# Fitting a minibinder to a tRNA methyltransferase

A threonine on a loop of our target, tRNA (adenine57-N1/adenine58-N1)-methyltransferase, sat amid several side chains of the starting 69-residue minibinder. Every structure and binding outcome here came from computation, not experiment.

Target: MILLVRGDREFLVEPGAELHTDLGVVHVPEDVEPGQQVESHLGEAFGVRALRGPDLFNHLERTGAPMMPKDIGLLVGHTGVAAGDRVLDAGTGTGVLAAYLGRMGAAVTTFERDPDFADVARENMKLAGVAETVEVRTGDLTEALGDLGGFDVLTLDTEDAPTVVARAPDLLVSGGFVAVYSPFIEAAREVEHTAREAGLGDVETTETIQRRMDFDDRGSRPSTKGVGHTGYLTFARME

Starting binder: RRMRPDDYWEFIDFLQDAQYDLIYAYYKGEVKSEDEAFDFLVDMAEDRGIDYDEDDLRDAAEEIHDYFR

Folding the sequences together gives this model.
């Protein structure tokens, strides 16, 4: 997948596809590369741009609110997840986190209990180019725990997170991390308690608040636009 | 009319605080539309005696609604 761009307009397309716009029809070459230009049949030019993580957040099909790049950045920074890691993820949702991790070179197994959401997430993994490294399973992770293990990182965004955290010592390799996203502070408190009860170390709950800045001819100030807070991240580590 | 700089910073601080409650309301399913999100922010601003620009509150509501849509 690549982006076709013109001014503020962005379109997620496959090489070789036909894009229909109000600026005409674009026949995308099979051998298209980032940095090239392509034209519609009306002569309107589009730039070709490589797909990157923020484009996944902006352009994947939504089944709910995806994890924001600010939270993904904190998760990556605090778990050290990298290429070659095995990741167990639950609460796939739109799959933005799973796609980010897959594009970084992690092997991701992700669980989504809603079969319709799981189907959308599978299509999103194809759009992100990670369908071979991110496996979306339809089902409840809590029912599959006995068959799973050897993960470097566990990422959770479900109401059942405490149940999975209690089993994290059986799921993680030595030195592996768990990261839990919680929309509510009291849910985060329960997760933190459960992590300590399970014997996990380095337990920390935090949030990232993002403030965008506006610059115009009259000066500089914080923006009234943007989403600053979304939820809480709890980190813990297997010995 | 344009807000004084001190009033603008007070309004920005209000918006940051209000997002916690509005996002919480979205997660609980108590707010489901942009119009409901706008009304939620207006009610909070009036309860706290915050001077606000209606267009700014509508923009803030739209941004949060789009996150949850």
């Amino acid at each position: 997948m690549i982006l076709l761009v013109r001014g503020d307009r962005e379109f997620l397309v496959e090489p070789g596809a036909e894009l229909h716009t109000d600026l005409g029809v674009v026949h995308v070459p099979e051998d298209v590369e980032p940095g090239q230009q392509v034209e519609s049949h009306l002569g309107e030019a589009f730039g070709v741009r490589a797909l990157r993580g923020p484009d996944l957040f902006n352009h994947l099909e939504r089944t709910g609110a995806p994890m924001m790049p600010k939270d993904i950045g904190l998760l990556v920074g605090h778990t050290g997840v990298a290429a070659g890691d095995r990741v167990l993820d639950a609460g796939t949702g739109t799959g933005v986190l799973a796609a980010y991790l897959g594009r970084m070179g992690a092997a991701v197994t992700t669980f989504e209990r809603d079969p319709d959401f799981a189907d959308v997430a599978r299509e999103n993994m194809k759009l992100a180019g990670v369908a071979e490294t991110v496996e979306v399973r339809t089902g409840d992770l809590t029912e599959a725990l006995g068959d799973l293990g050897g993960f470097d990182v566990l990422t959770l965004d479900t109401e059942d997170a405490p149940t999975v955290v209690a089993r994290a010592p059986d799921l993680l390799v030595s030195g592996g991390f768990v990261a839990v996203y919680s929309p509510f502070i009291e849910a985060a408190r329960e997760v933190e308690h459960t992590a300590r009860e399970a014997g996990l170390g380095d337990v920390e709950t935090t949030e990232t608040i993002q403030r965008r800045m506006d610059f115009d001819d009259r000066g500089s100030r914080p923006s009234t636009k943007g989403v600053g807070h979304t939820g809480y991240l709890t980190f813990a580590r297997m010995e | 009319r344009r807000m004084r700089p001190d009033d603008y910073w007070e309004f920005i601080d209000f918006l940051q605080d209000a997002q916690y409650d509005l996002i919480y309301a979205y997660y609980k399913g108590e707010v489901k539309s942009e119009d409901e999100a706008f009304d939620f922010l207006v009610d909070m601003a009036e309860d706290r005696g915050i001077d606000y620009d209606e267009d700014d509150l509508r923009d803030a509501a739209e941004e949060i609604h789009d996150y949850f849509r």

That threonine was T224. The binder's first helix ran along its loop and on to the target's F184, while the third helix reached the target's A65 and M68. All edits were to the binder, each mutant built on the best design so far.

## R to Q at position 2, Q to E at 19, Y to Q at 24, F to L at 68

These edits were flagged for a predicted affinity loss. R2 had lain near target arginines, Q19 had hydrogen-bonded to the target's G226 and G228 backbone, and Y24 and F68 had touched its F184 and A65. The mutant could not be placed reliably, leaving the cause unknown.

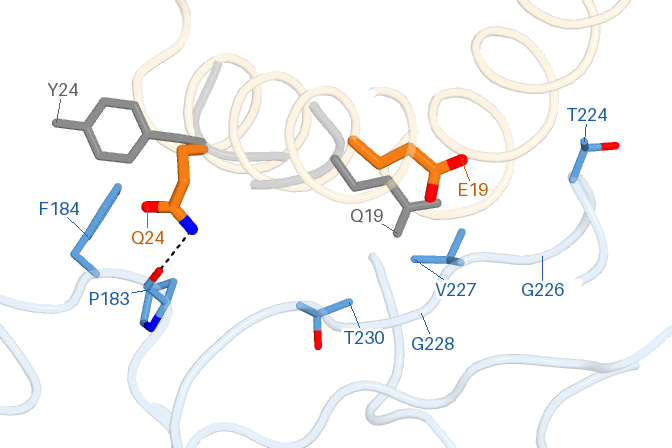
Q to E at 19 and Y to Q at 24 near G226, G228 and F184, with old side chains gray, new ones orange and target residues blue. Dashes in these pictures mark polar contacts in a single prediction; the discussion ignores those that don't recur across predictions.

## M to L at position 3, Q to E at 16, I to F at 23, I to H at 64

This mutant was expected to keep roughly the starting affinity. E16 turned a hydrogen bond with the target's R211 into a salt bridge. F23 extended from the target's H229 to P183 and T230, H64 met its V227, and position 3 stayed uninvolved. Contacts lost elsewhere may have offset these additions, and we kept the starting design.

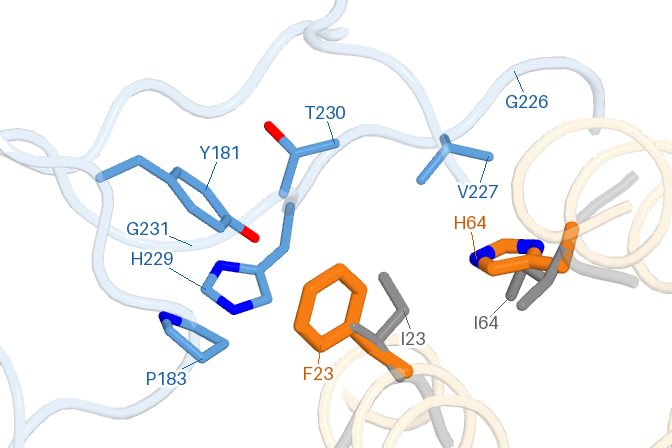
I to F at 23 and I to H at 64, with target P183, V227, H229 and T230.

## F to Q at position 11, Y to N at 67

The binder bearing this pair was predicted to engage less tightly. F11 had rested against the target's T224, and Y67 against its F57, A65, M68 and T230. No trustworthy pose emerged, but losing aromatic surface plausibly hurt.

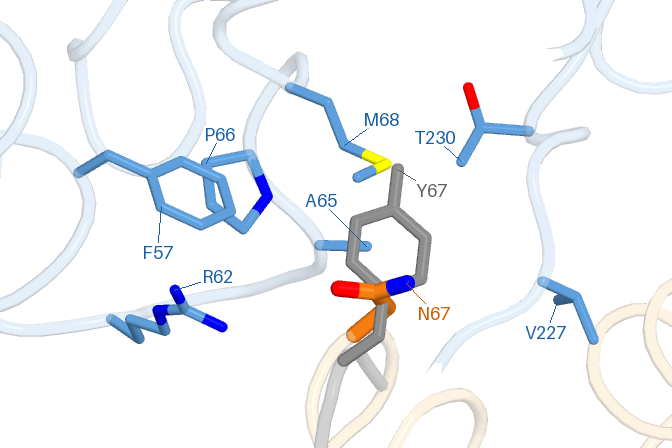
Y to N at 67, with target F57, A65 and M68.

## W to Y at position 9, L to Y at 15

In predicted binding, this mutant was on par with the start and was set aside. The tyrosines inherited their predecessors' contacts, with the target's P222 and T224 respectively.

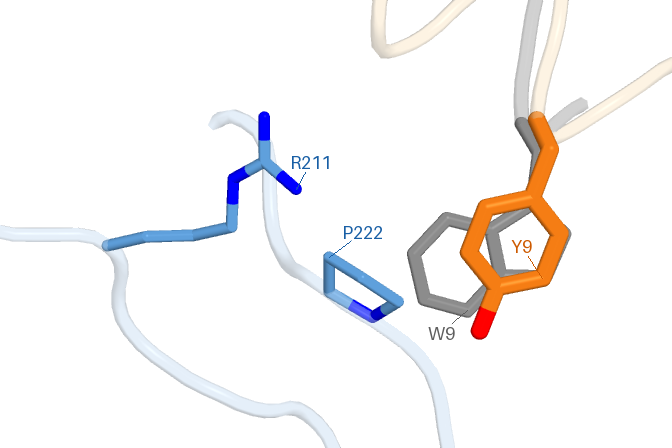
W to Y at 9, with target R211 and P222.

## E to D at position 63, I to H at 64

These third-helix edits seemed to help predicted binding, giving a new best design so far. Both old residues had only grazed the target loop. The shorter D63 hydrogen-bonded to its G226 backbone, and H64 settled against its V227. Glycine leaves backbone accessible, which may suit a short polar partner, though neither edit was tested alone.

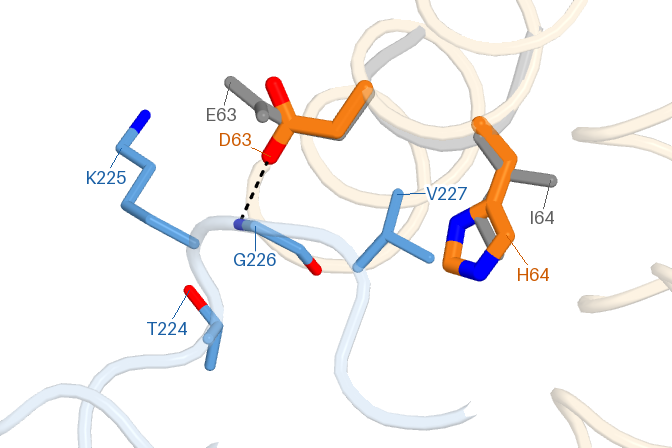
E to D at 63 and I to H at 64, with target G226 and V227.

## I to V at position 12, Y to K at 27

Modelled in complex, this mutant was a weaker binder. The smaller V12 kept the target's P222 but lost T224. K27 still touched the target's P183 and F184 and added backbone hydrogen bonds, yet a flexible, charged chain may suit that nonpolar patch less than a ring.

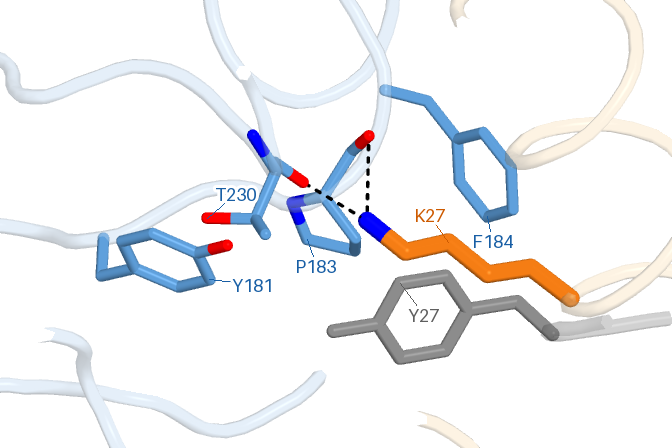
Y to K at 27, with target P183, F184 and T230.

## Q to R at position 19, Y to A at 24

The prediction flagged little change in affinity, so neither edit was kept. R19 moved its hydrogen bonds from the target's G228 and H229 backbone to that of T224 and G226. A24 nearly lost the target's F184, suggesting that a ring at 24 was dispensable.

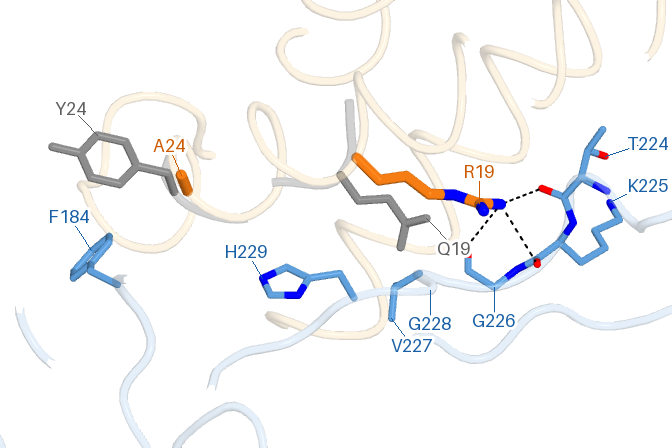
Q to R at 19 and Y to A at 24, with target F184, T224 and G226.

## Y to N at position 8, A to T at 60

This mutant was expected to retain about the same affinity and was not adopted. N8 gave up the tyrosine's hold on the target's R221, P222 and T224. T60, where alanine had scarcely reached, hydrogen-bonded to the T224 backbone, perhaps compensating.

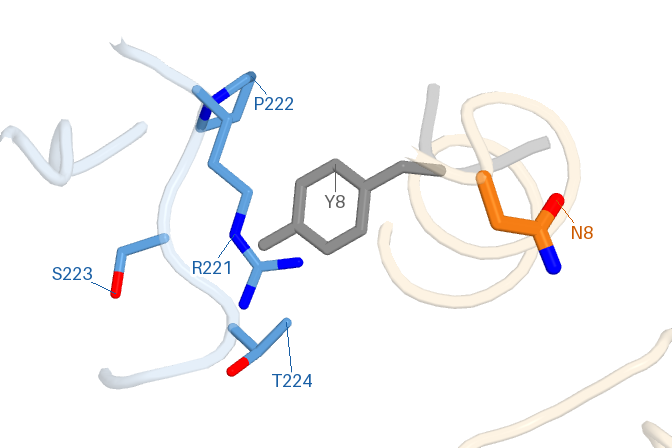
Y to N at 8, with target R221, P222 and T224.

## Y to V at position 20, A to K at 60

With these edits, the binder was predicted to engage more tightly, and we carried both forward. V20 dropped a hydrogen bond to the target's E207 but still touched H229. K60 reached the backbone of the target's T224 and G226. Lysine is a long hydrogen-bond donor suited to exposed carbonyls, though the pair shared the credit.

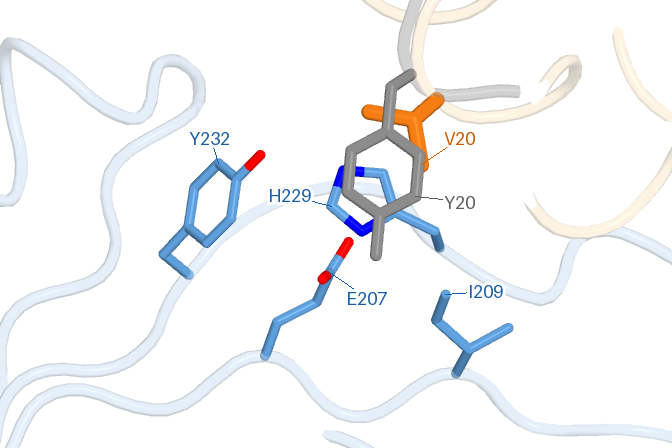
Y to V at 20, with target E207 and H229.

## Q to E at position 16, I to F at 23

For predicted binding, this mutant was superior to the best design so far and replaced it. Q16 had by now only brushed the target's I209 and R211, whereas E16 lay against the first and formed a salt bridge with the second. F23 put a ring where isoleucine had met the target's H229 and T230. Both edits had appeared in an earlier neutral mutant, so context apparently mattered.

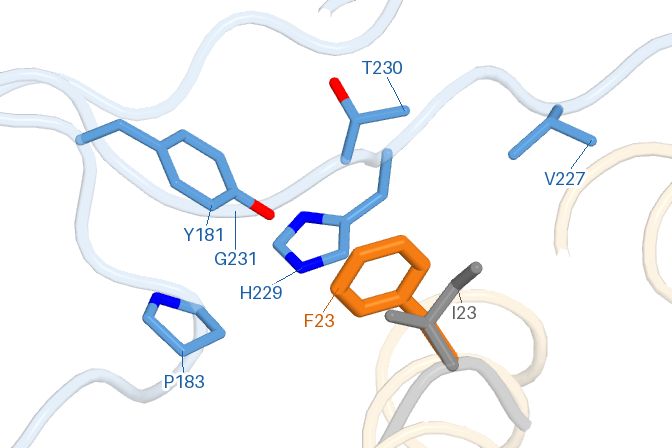
I to F at 23, with target H229 and T230.

## D to E at position 51, D to N at 59

These edits seemed to do little to predicted affinity and were left behind. Loop position 51 made no lasting target contact either way. N59 lost a salt bridge to the target's K225, which apparently contributed little.

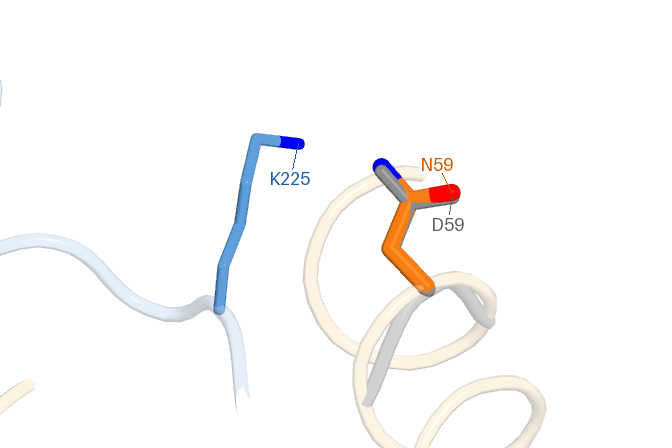
D to N at 59, with target K225.

## E to R at position 16, K to L at 60

In the model, this mutant bound more weakly. R16 kept touching the target's I209 but lost the salt bridge, bringing a positive charge near R211. L60 contacted the target's T224, but its nonpolar side chain could not replace lysine's hydrogen bonding, and the link to G226 disappeared. Either could explain the decline.

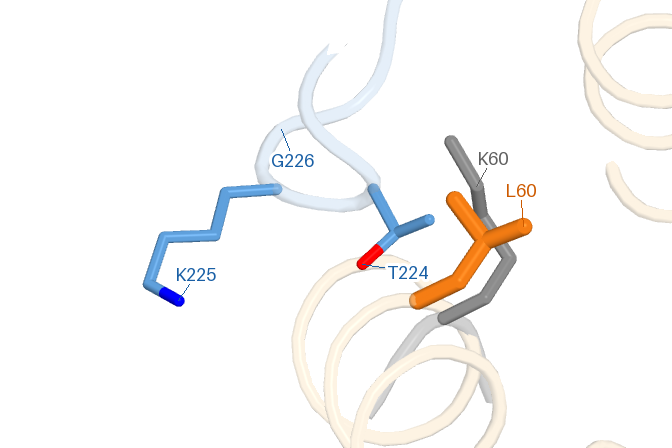
K to L at 60, with target T224 and G226.

## Q to M at position 19, Y to F at 27

Here the flag was for a large predicted affinity loss. M19 still touched the target's G228 but lost the backbone hydrogen bond and the H229 contact. F27 met the target's P183 just as tyrosine had. That made position 19 the likelier culprit, although the missing hydroxyl at 27 could also have mattered.

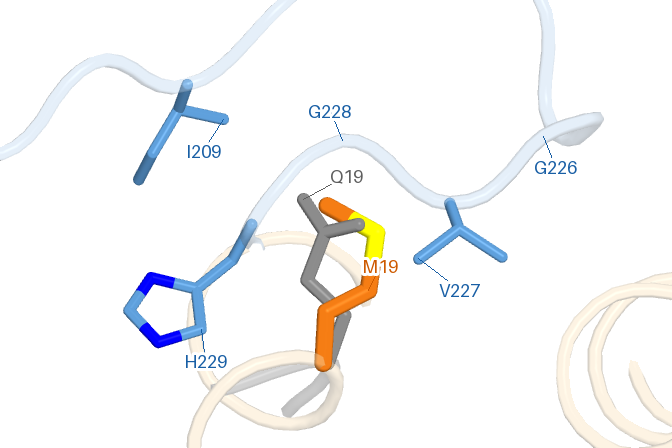
Q to M at 19, with target G228 and H229.

## E to S at position 16, Y to N at 24, Y to M at 27, F to Y at 68

This mutant was expected to lose affinity. S16 gave up the salt bridge to the target's R211, and N24 largely withdrew from F184. M27 touched the target's P183 and F184, while position 68 remained peripheral. The lost charge pair was one plausible cause.

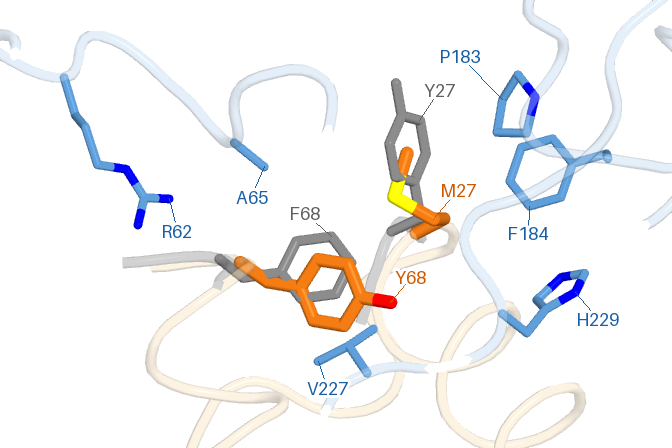
Y to M at 27 and F to Y at 68, with target A65, P183 and F184.

## W to K at position 9, L to M at 15, Y to D at 24, L to I at 57

The binder bearing these edits engaged more tightly in the prediction and became the best design so far. K9 let go of the target's P222, M15 and D24 preserved contacts with its T224 and F184, and position 57 stayed off the interface. These contacts did not explain the gain.

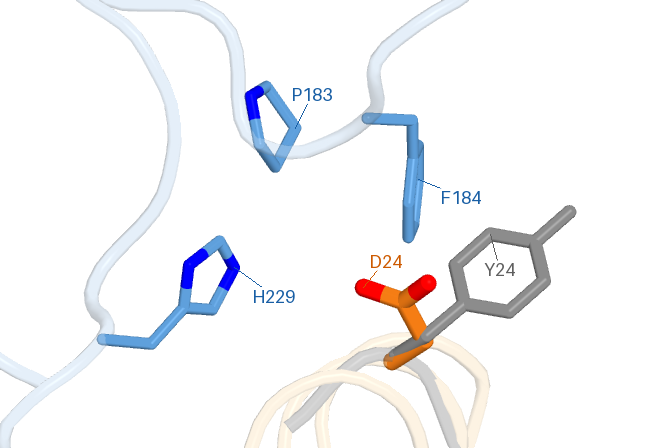
Y to D at 24, with target P183 and F184.

## Y to W at position 8, D to R at 24, K to R at 60, Y to H at 67

In computed binding, this mutant was inferior to the best design so far. W8 and R60 kept their backbone hydrogen bonds to the target loop, and R24 added a salt bridge to the target's E186. The smaller H67, however, lost the target's F57 and a hydrogen bond to its P66 backbone, possibly outweighing that addition.

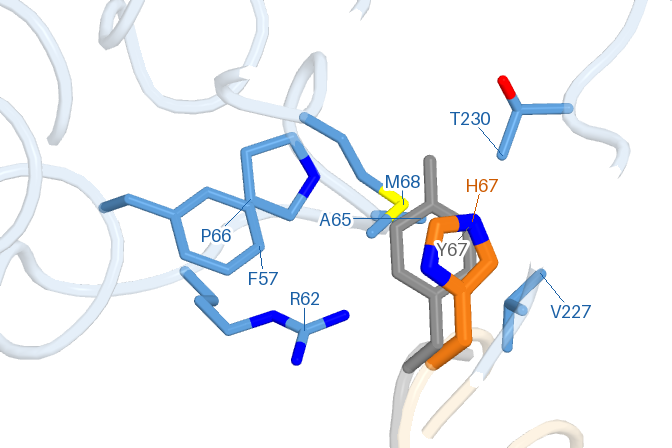
Y to H at 67, with target F57, P66 and M68.

## Y to F at position 8, F to M at 68

These edits seemed to hurt predicted binding. F8 stayed against the target's R221 but lost the hydrogen bond to its P222 backbone, and M68, like phenylalanine, only skimmed the target. Asparagine at 8 had been tolerated in another mutant, so the cause remained uncertain.

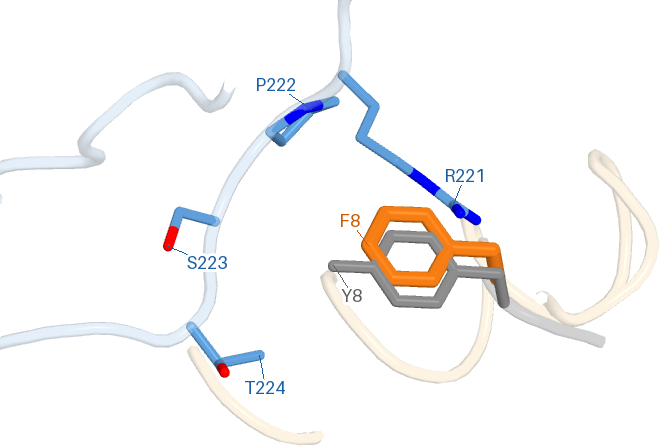
Y to F at 8, with target R221 and P222.

## The final design

The best overall was the mutant that introduced K9, M15, D24 and I57, inheriting E16, V20, F23, K60, D63 and H64. It was predicted to bind far better than the start, with a confidently modelled interface.

Final binder: RRMRPDDYKEFIDFMEDAQVDLFDAYYKGEVKSEDEAFDFLVDMAEDRGIDYDEDDIRDKAEDHHDYFR

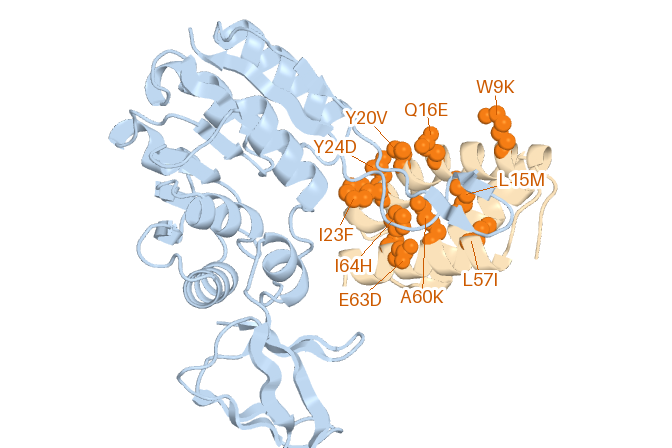
The final complex, target pale blue and binder pale orange, with changed side chains as orange spheres.

## What this target wants

The predictions favored polar partners for the target's loop backbone from T224 to G228: a hydrogen-bond donor at binder position 19, lysine at 60 and aspartate at 63. They also favored glutamate at 16 opposite the target's R211.

Around these, the preferred design placed binder F11, I12 and M15 against T224, V20 and F23 against H229, and H64 against V227. It kept tyrosines at 8, 27 and 67, facing the target's R221, P183 and F57 respectively. Positions 9 and 24 needed no ring.

The predictions argued against nonpolar residues at 19 or 60, removing the acid at 16, and replacing Y27 or Y67. Because edits always came in groups, these preferences remain inferences.